# Nanobody mutations at the surface of RidA

The starting design is a 114-residue nanobody (VHH) that sits on a largely helical face of the enamine deaminase RidA from Paraburkholderia. All structures here are models, and every change in binding is a prediction that has not been measured.

Target sequence: MAHTTVDVGISRHIFKYSDALIIEPNQRWYITSGTPGMDKNGNLPDGIEAQARLAWGNILEGLEKAGMGPQNIVKVVSTLINKDDIQTYGRVRAEILGDVRPAFMLSVVNQMVNPRMLVEVEVFAAGK

Starting nanobody: QVQLQESGGGLVQAGGSLRLSCAASGSISSMVDVGWYRQAPGKQREFVAISIRKYTNYAGSVKGRFTISRDNAKNTVYLQMNSLEPEDTAVYYCNVGTEQSDYWGQGTQVTVSA

Predicted starting complex, target first:
């Protein structure tokens, strides 16, 4: 593994993620922009579950093009607009990531660039 | 309007196998992600398996026994269930995400007898 997880005792009270990661030197880094649940034509599906699944589909597609996969993800920043969507989004993310435990940040904001966006995800990945 | 129809459920003895199918009807675009969930009487629906792009993940209780697969040409999702246990008894639902929306089937009953 190109990284080591560090346990501080906090994340286990919130969601399934790592408190921190140490990344070894000389890694290729793959960093996304904010990635919405938007198709190639600019359309957004209805509801947080569909948007979250499509956002992660877009992220996984990009990782594949970089020769990486979910196991390379070290940091995930998620932004929502509805606090009531936190649990649904968190479950979708956990289903997709399986046993991968990156560092997480999640915030709820008033609006994203496109007002129909319910979620945006930024991913940092590292590996050879 | 897209509809999902599960089939392949039924009664099986512990240690047996079943293969569930979920066929999409209507005008459906490419399936982005597909999944299986289950709900036992008196319990909340729980995650079983997901397939998104080339990646699959499973609930810990079914890992190694269940395999999700799909045939995109037929718009059909499968769940191969091996080494079934009485605790696997539930109504099984398929879920399909597309670029338009997220769709759920009506469910198929699986009953595993001791």
């Amino acid at each position: 593994m190109a990284h080591t997880t560090v346990d501080v005792g906090i994340s286990r009270h919130i969601f399934k993620y790592s408190d921190a990661l140490i990344i070894e030197p000389n890694q290729r880094w793959y960093i996304t922009s904010g990635t919405p649940g938007m198709d190639k034509n600019g359309n957004l599906p209805d509801g947080i579950e569909a948007q979250a699944r499509l956002a992660w589909g877009n992220i996984l597609e990009g990782l594949e093009k970089a020769g990486m996969g979910p196991q390379n993800i070290v940091k995930v920043v998620s932004t929502l607009i509805n606090k009531d969507d936190i649990q649904t989004y968190g479950r979708v993310r956990a289903e997709i990531l399986g046993d991968v435990r990156p560092a997480f940040m999640l915030s709820v904001v008033n609006q994203m660039v496109n007002p129909r966006m319910l979620v945006e995800v930024e991913v940092f990945a590292a590996g050879k | 309007q897209v509809q999902l129809q599960e089939s392949g459920g039924g009664l099986v003895q512990a240690g047996g196998s079943l293969r569930l199918s979920c066929a999409a009807s209507g005008s459906i675009s490419s399936m982005v992600d597909v999944g299986w969930y289950r709900q036992a009487p008196g319990k909340q629906r729980e995650f079983v398996a997901i397939s998104i792009r080339k990646y699959t993940n499973y609930a810990g209780s079914v890992k190694g026994r269940f395999t999700i697969s799909r045939d995109n040409a037929k718009n059909t999702v499968y769940l191969q269930m091996n080494s079934l246990e009485p605790e696997d008894t539930a109504v099984y639902y398929c879920n399909v995400g597309t670029e338009q929306s997220d769709y759920w089937g009506q469910g198929t009953q699986v009953t595993v007898s001791a």

Numbering runs sequentially along each chain and follows no antibody scheme. The binder's CDR2 lies across target Gly57, Leu60, Glu61, Glu64 and Ile96. In CDR1, Val32 touches target Leu54 and Asp33 forms a salt bridge with target Arg53. Framework Tyr37 and Phe47 rest on target Glu95, while CDR3 reaches target Asp39 and Ala50. Both chains have an Arg53.

Mutations are always in the binder. Each step is made on the template, the best design so far, and compared with it.

## 1. I50R + R53K

With I50R + R53K, the nanobody is predicted to bind far worse. In the template, Ile50 packs against target Glu95, and binder Arg53 forms salt bridges with target Glu61 and Glu64. The variant has no reliable pose, so neither its contacts nor the responsible mutation can be identified.

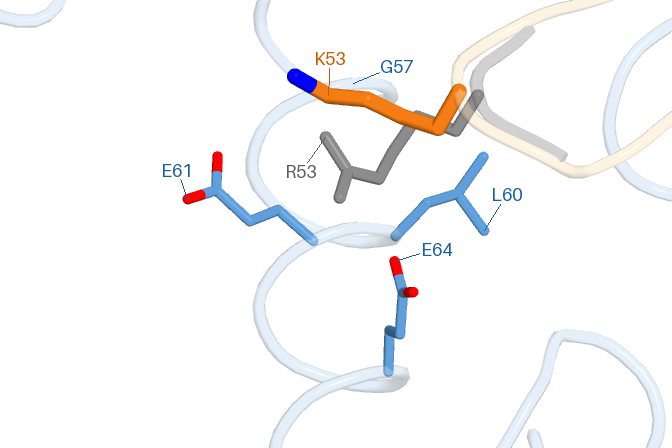
R53K near target Gly57, Leu60, Glu61 and Glu64, with the old side chain gray, the new one orange and target residues blue. Only one of the repeated predictions is pictured each time, with dashes for its possible hydrogen bonds; the description keeps to bonds found in a majority of the models.

## 2. I52L + Y55F

I52L + Y55F scores far below the template. Binder Ile52 normally rests on target Gly57, Leu60 and Ile96, and Tyr55 on target Leu60, Glu64, Gly69 and Pro70. Moving a methyl branch and removing a hydroxyl are modest changes, yet the pair leaves the binder's placement uncertain.

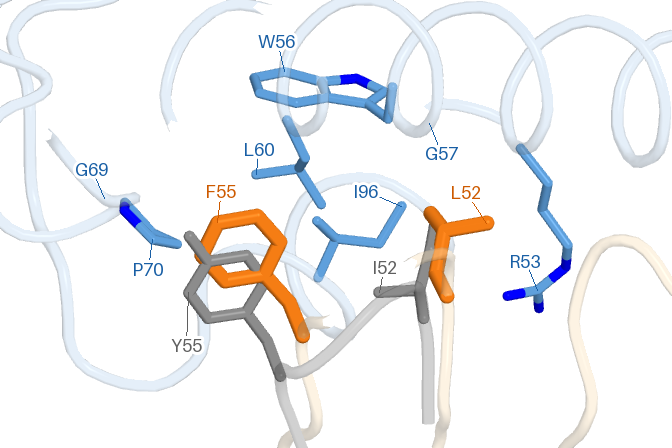
I52L and Y55F beside target Gly57, Leu60, Pro70 and Ile96.

## 3. R53T + Y55H

Predicted binding is greatly reduced by R53T + Y55H. Threonine lacks the reach and charge of binder Arg53, and histidine offers target Leu60 and Pro70 a smaller, more polar ring. Without a dependable model of the complex, the two effects cannot be separated.

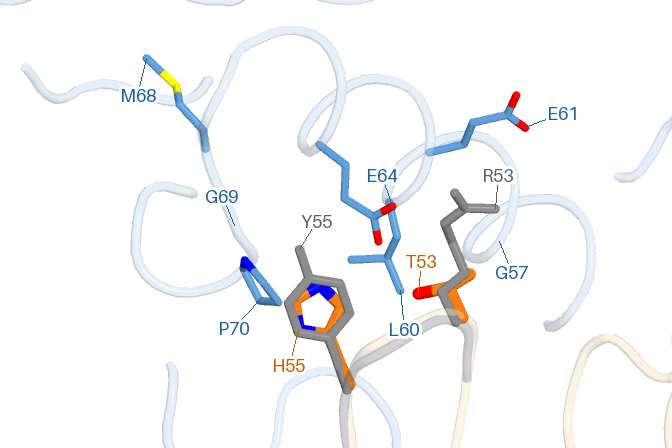
R53T and Y55H laid onto the template's pose, near target Leu60, Glu61, Glu64 and Pro70.

## 4. N95T + S101D

The N95T + S101D variant is expected to be a much weaker binder. In CDR3, Asn95 only grazes target Arg53, and Ser101 brushes target Pro45 and Ala50. An aspartate might be repelled by nearby target Asp46, but no convincing pose emerges, and such light contacts do not explain the loss.

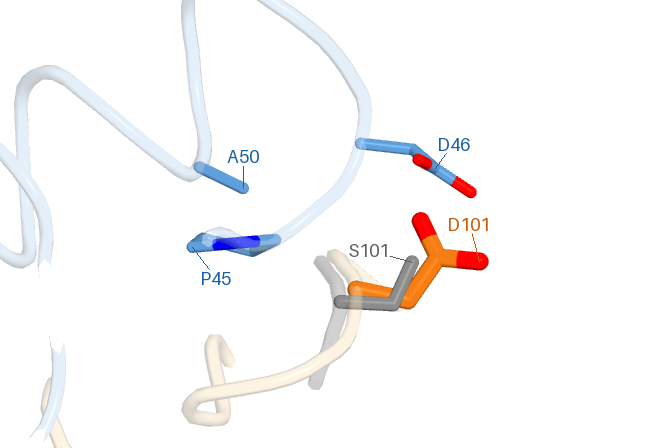
S101D near target Pro45, Asp46 and Ala50.

## 5. N57Y

N57Y is predicted to bind far worse. Binder Asn57 hydrogen-bonds to the backbone of target Glu95 and Ile96 and packs against Gly98. The variant cannot be placed with confidence, plausibly because a bulky ring cannot reproduce the short amide's bonds at the end of this helix.

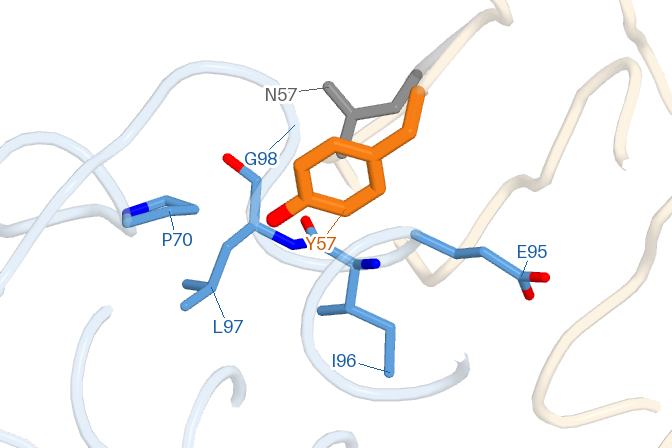
N57Y laid onto the template's pose, beside target Glu95, Ile96 and Gly98.

## 6. I52L

On its own, I52L scores far below the template. Again there is no trustworthy pose, so this mutation could account for step 2. Leucine matches isoleucine in size but branches farther from the backbone, suggesting that the patch formed by target Gly57, Leu60 and Ile96 is sensitive to shape.

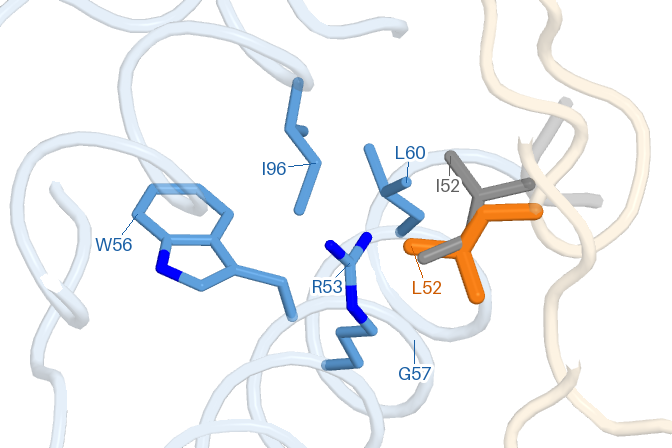
I52L among target Gly57, Leu60 and Ile96.

## 7. V32H + E99S

Predicted binding is greatly improved by V32H + E99S, and this variant becomes the template. Binder His32 packs on target Leu54, as valine did. Ser99 still touches target Asp39 and gives up Leu54, but no longer holds a negative charge beside that aspartate. Relief of this repulsion is a likely contributor, although neither mutation is tested alone.

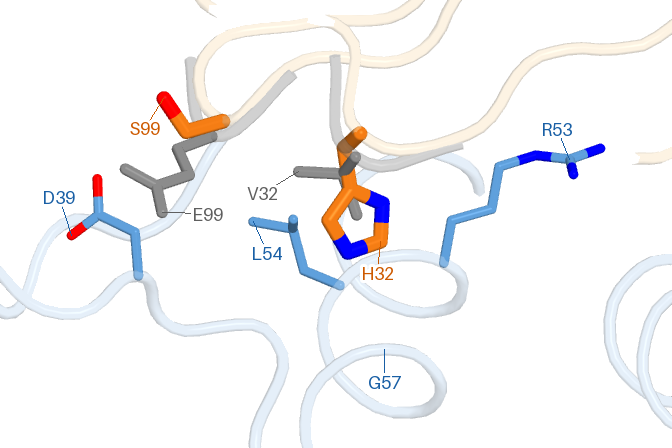
V32H and E99S near target Asp39 and Leu54.

## 8. V34G + Q100K

V34G + Q100K is predicted to bind better, and both mutations are carried forward. Binder position 34 has no lasting target contact as either residue. Gln100 only skimmed target Pro45 and Asp46, whereas Lys100 forms a backbone-to-backbone hydrogen bond with Asp46. That bond does not use lysine's charge, so any benefit may come from loop placement.

Binder Arg53 also shifts, gaining a hydrogen bond to target Asn58, approaching the like-charged Lys40 and losing its packing on Leu60, Glu61 and Glu64.

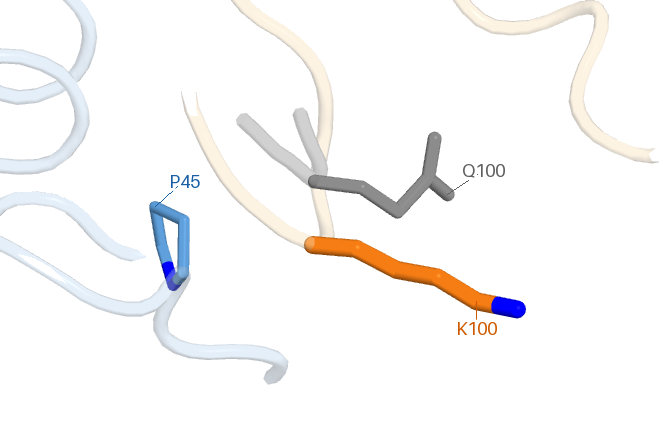
Q100K beside target Pro45.

## 9. K54R

K54R leaves predicted binding essentially unchanged, so the template stays. Either residue packs against target Glu64 and forms a salt bridge with it, and this site appears to accept both positive side chains.

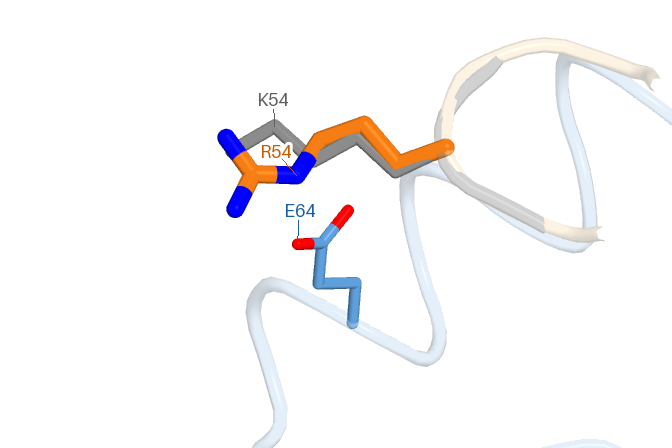
K54R next to target Glu64.

## 10. Y55F + T98F

Y55F + T98F scores about level with the template and is not adopted. Binder Phe55 keeps the packing on target Leu60, Pro70 and Ile96 but loses tyrosine's hydrogen bond to the Ile96 backbone. Phe98, like threonine, hardly reaches target Pro45. Unless the mutations offset each other, the ring at 55 matters more than its hydroxyl.

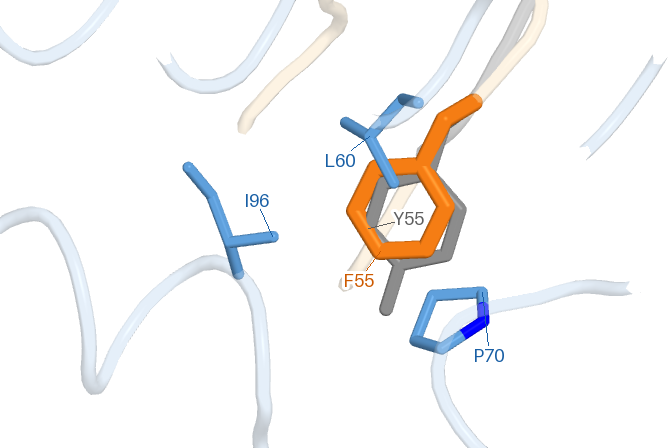
Y55F against target Leu60, Pro70 and Ile96.

## 11. D33Q + D102Q

D33Q + D102Q is expected to be a weaker binder. Gln33 still touches target Arg53 but cannot form aspartate's salt bridge. Gln102 keeps the packing on target Glu49 and Ala50 while removing a like charge near Glu49. The lost salt bridge is a plausible cost, though it is not isolated, and binder Arg53 also loses its bond to target Asn58.

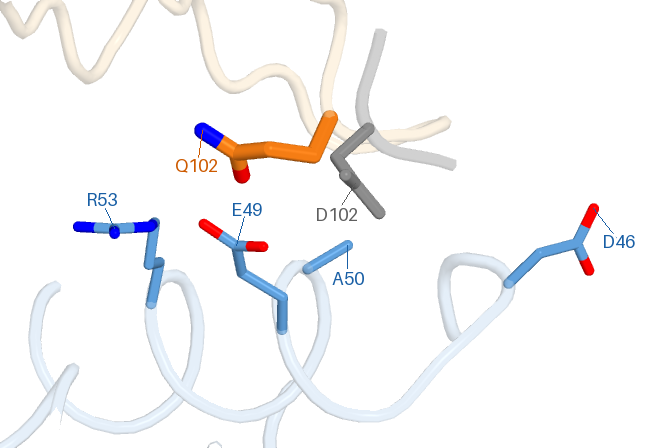
D102Q near target Glu49, Ala50 and Arg53.

## 12. H32R + K100L

H32R + K100L is predicted to bind far worse. Binder Arg32 stays on target Leu54 and adds a hydrogen bond to Asn58 and a salt bridge with Glu61, but comes close to positively charged Lys40. Leu100 loses the backbone bond to target Asp46, and binder Asp33 loses its salt bridge. The new polar contacts apparently do not cover these costs.

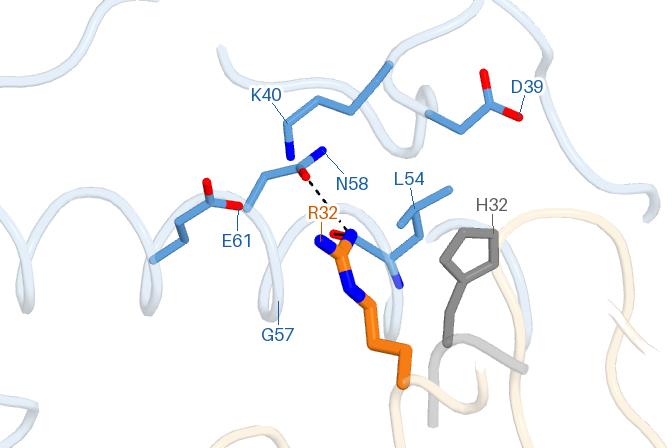
H32R near target Lys40, Leu54, Asn58 and Glu61.

## 13. R53S + D102Q

Predicted binding is about the same with R53S + D102Q, and the template is retained. Binder Ser53 gives up arginine's bonds to target Gly57, Asn58 and Glu61, but also escapes Lys40. Gln102 again removes the like charge near target Glu49, so gains and losses may cancel. Binder Asp33 loses its salt bridge here too, which cautions against explaining step 11 by that bond alone.

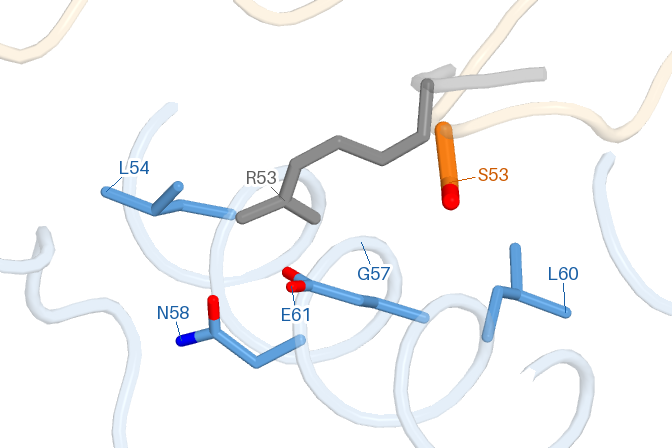
R53S near target Gly57, Asn58, Leu60 and Glu61.

## 14. S99R

S99R scores below the template. In the current template, Ser99 hydrogen-bonds to target Asp39. Arginine merely packs against that residue and forms no salt bridge despite its opposite charge. Together with the original glutamate, this suggests that a small polar residue fits here better than a long charged one.

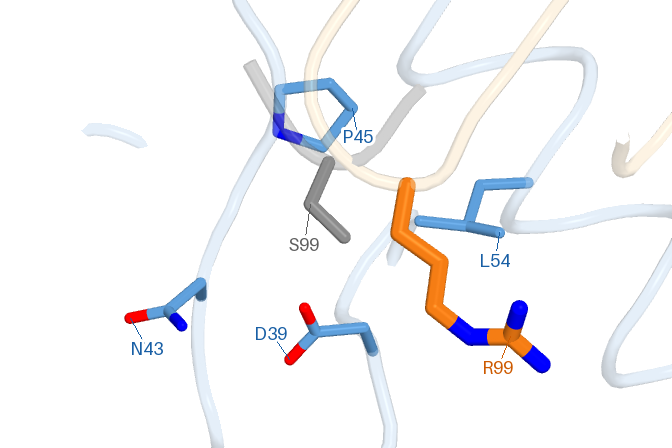
S99R near target Asp39, Asn43, Pro45 and Leu54.

## 15. I50L + S101G

I50L + S101G reduces predicted binding. Binder Leu50 packs on target Glu95 and Ile96, which isoleucine only brushes in this template, and Gly101 remains as peripheral as serine. These contacts do not explain the decline, though glycine may loosen CDR3.

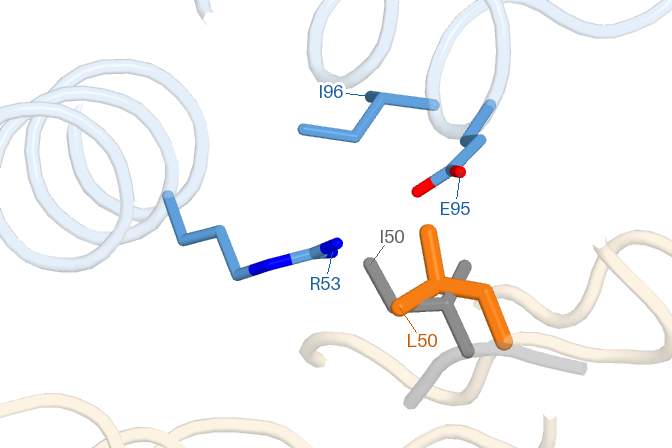
I50L beside target Arg53, Glu95 and Ile96.

## 16. H32S + N57V

The H32S + N57V variant is expected to be a much weaker binder. Ser32 no longer reaches target Leu54. Val57 packs on target Ile96 but loses asparagine's hydrogen bond to the Glu95 backbone, and binder Ile52 and Tyr55 both lose their hold on Ile96. The result is consistent with step 5, although either mutation could contribute.

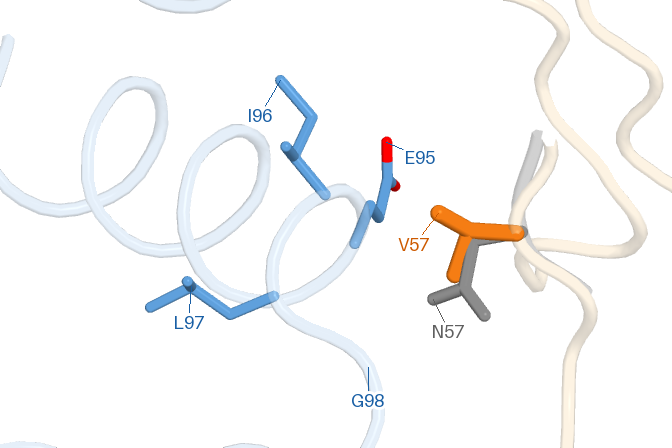
N57V near target Glu95, Ile96 and Gly98.

## 17. D102L

D102L is predicted to bind better and is kept. Leucine removes the negative charge near target Glu49, retains the packing on Glu49 and Ala50, and adds contact with target Arg53, as does binder Ile50. Glutamine also removed the charge, with no net gain in either paired step, so the added nonpolar packing may matter alongside charge relief.

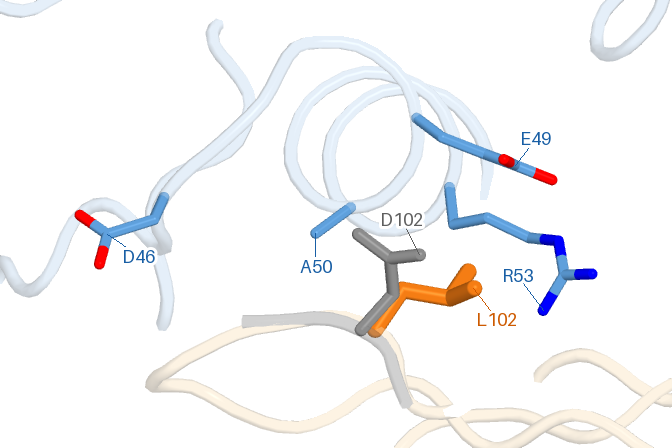
D102L against target Glu49, Ala50 and Arg53.

## The resulting design

The best design carries V32H + V34G + E99S + Q100K + D102L. It has a confidently modelled interface and is predicted to bind far better than the starting nanobody.

Final nanobody: QVQLQESGGGLVQAGGSLRLSCAASGSISSMHDGGWYRQAPGKQREFVAISIRKYTNYAGSVKGRFTISRDNAKNTVYLQMNSLEPEDTAVYYCNVGTSKSLYWGQGTQVTVSA

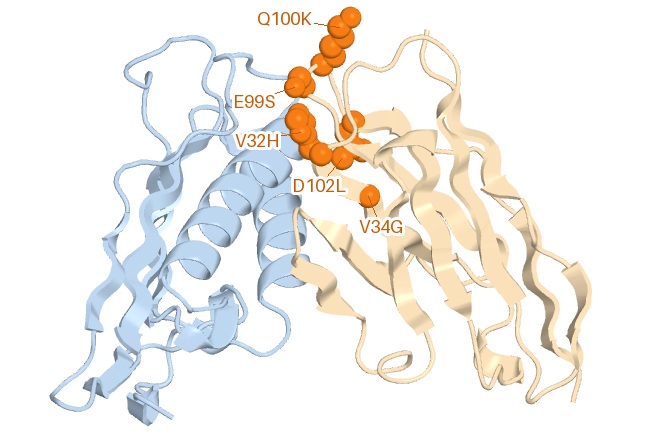
The final complex, with the target pale blue, the binder pale orange and side chains that differ from the start as orange spheres.

## What this target wants from a binder

In CDR2, the predictions favor isoleucine at 52 against target Leu60 and Ile96, an aromatic ring at 55, and asparagine at 57 to bond with the target backbone. Lysine or arginine at 54 pairs with target Glu64. Binder Arg53 makes many contacts but may be replaceable.

Target Arg53 and Glu95 are held by binder Asp33, Tyr37, Phe47, Ile50 and Asn95, none of which is tested alone. His32 covers target Leu54. In CDR3, the models prefer a small polar residue at 99, a backbone bond from 100 to target Asp46, and leucine at 102.

The predictions argue against acidic side chains facing target Asp39 or Glu49, leucine at binder position 52, tyrosine at 57 and arginine at 99. They also warn against trusting a conservative swap or an opposite charge without checking how the side chain fits.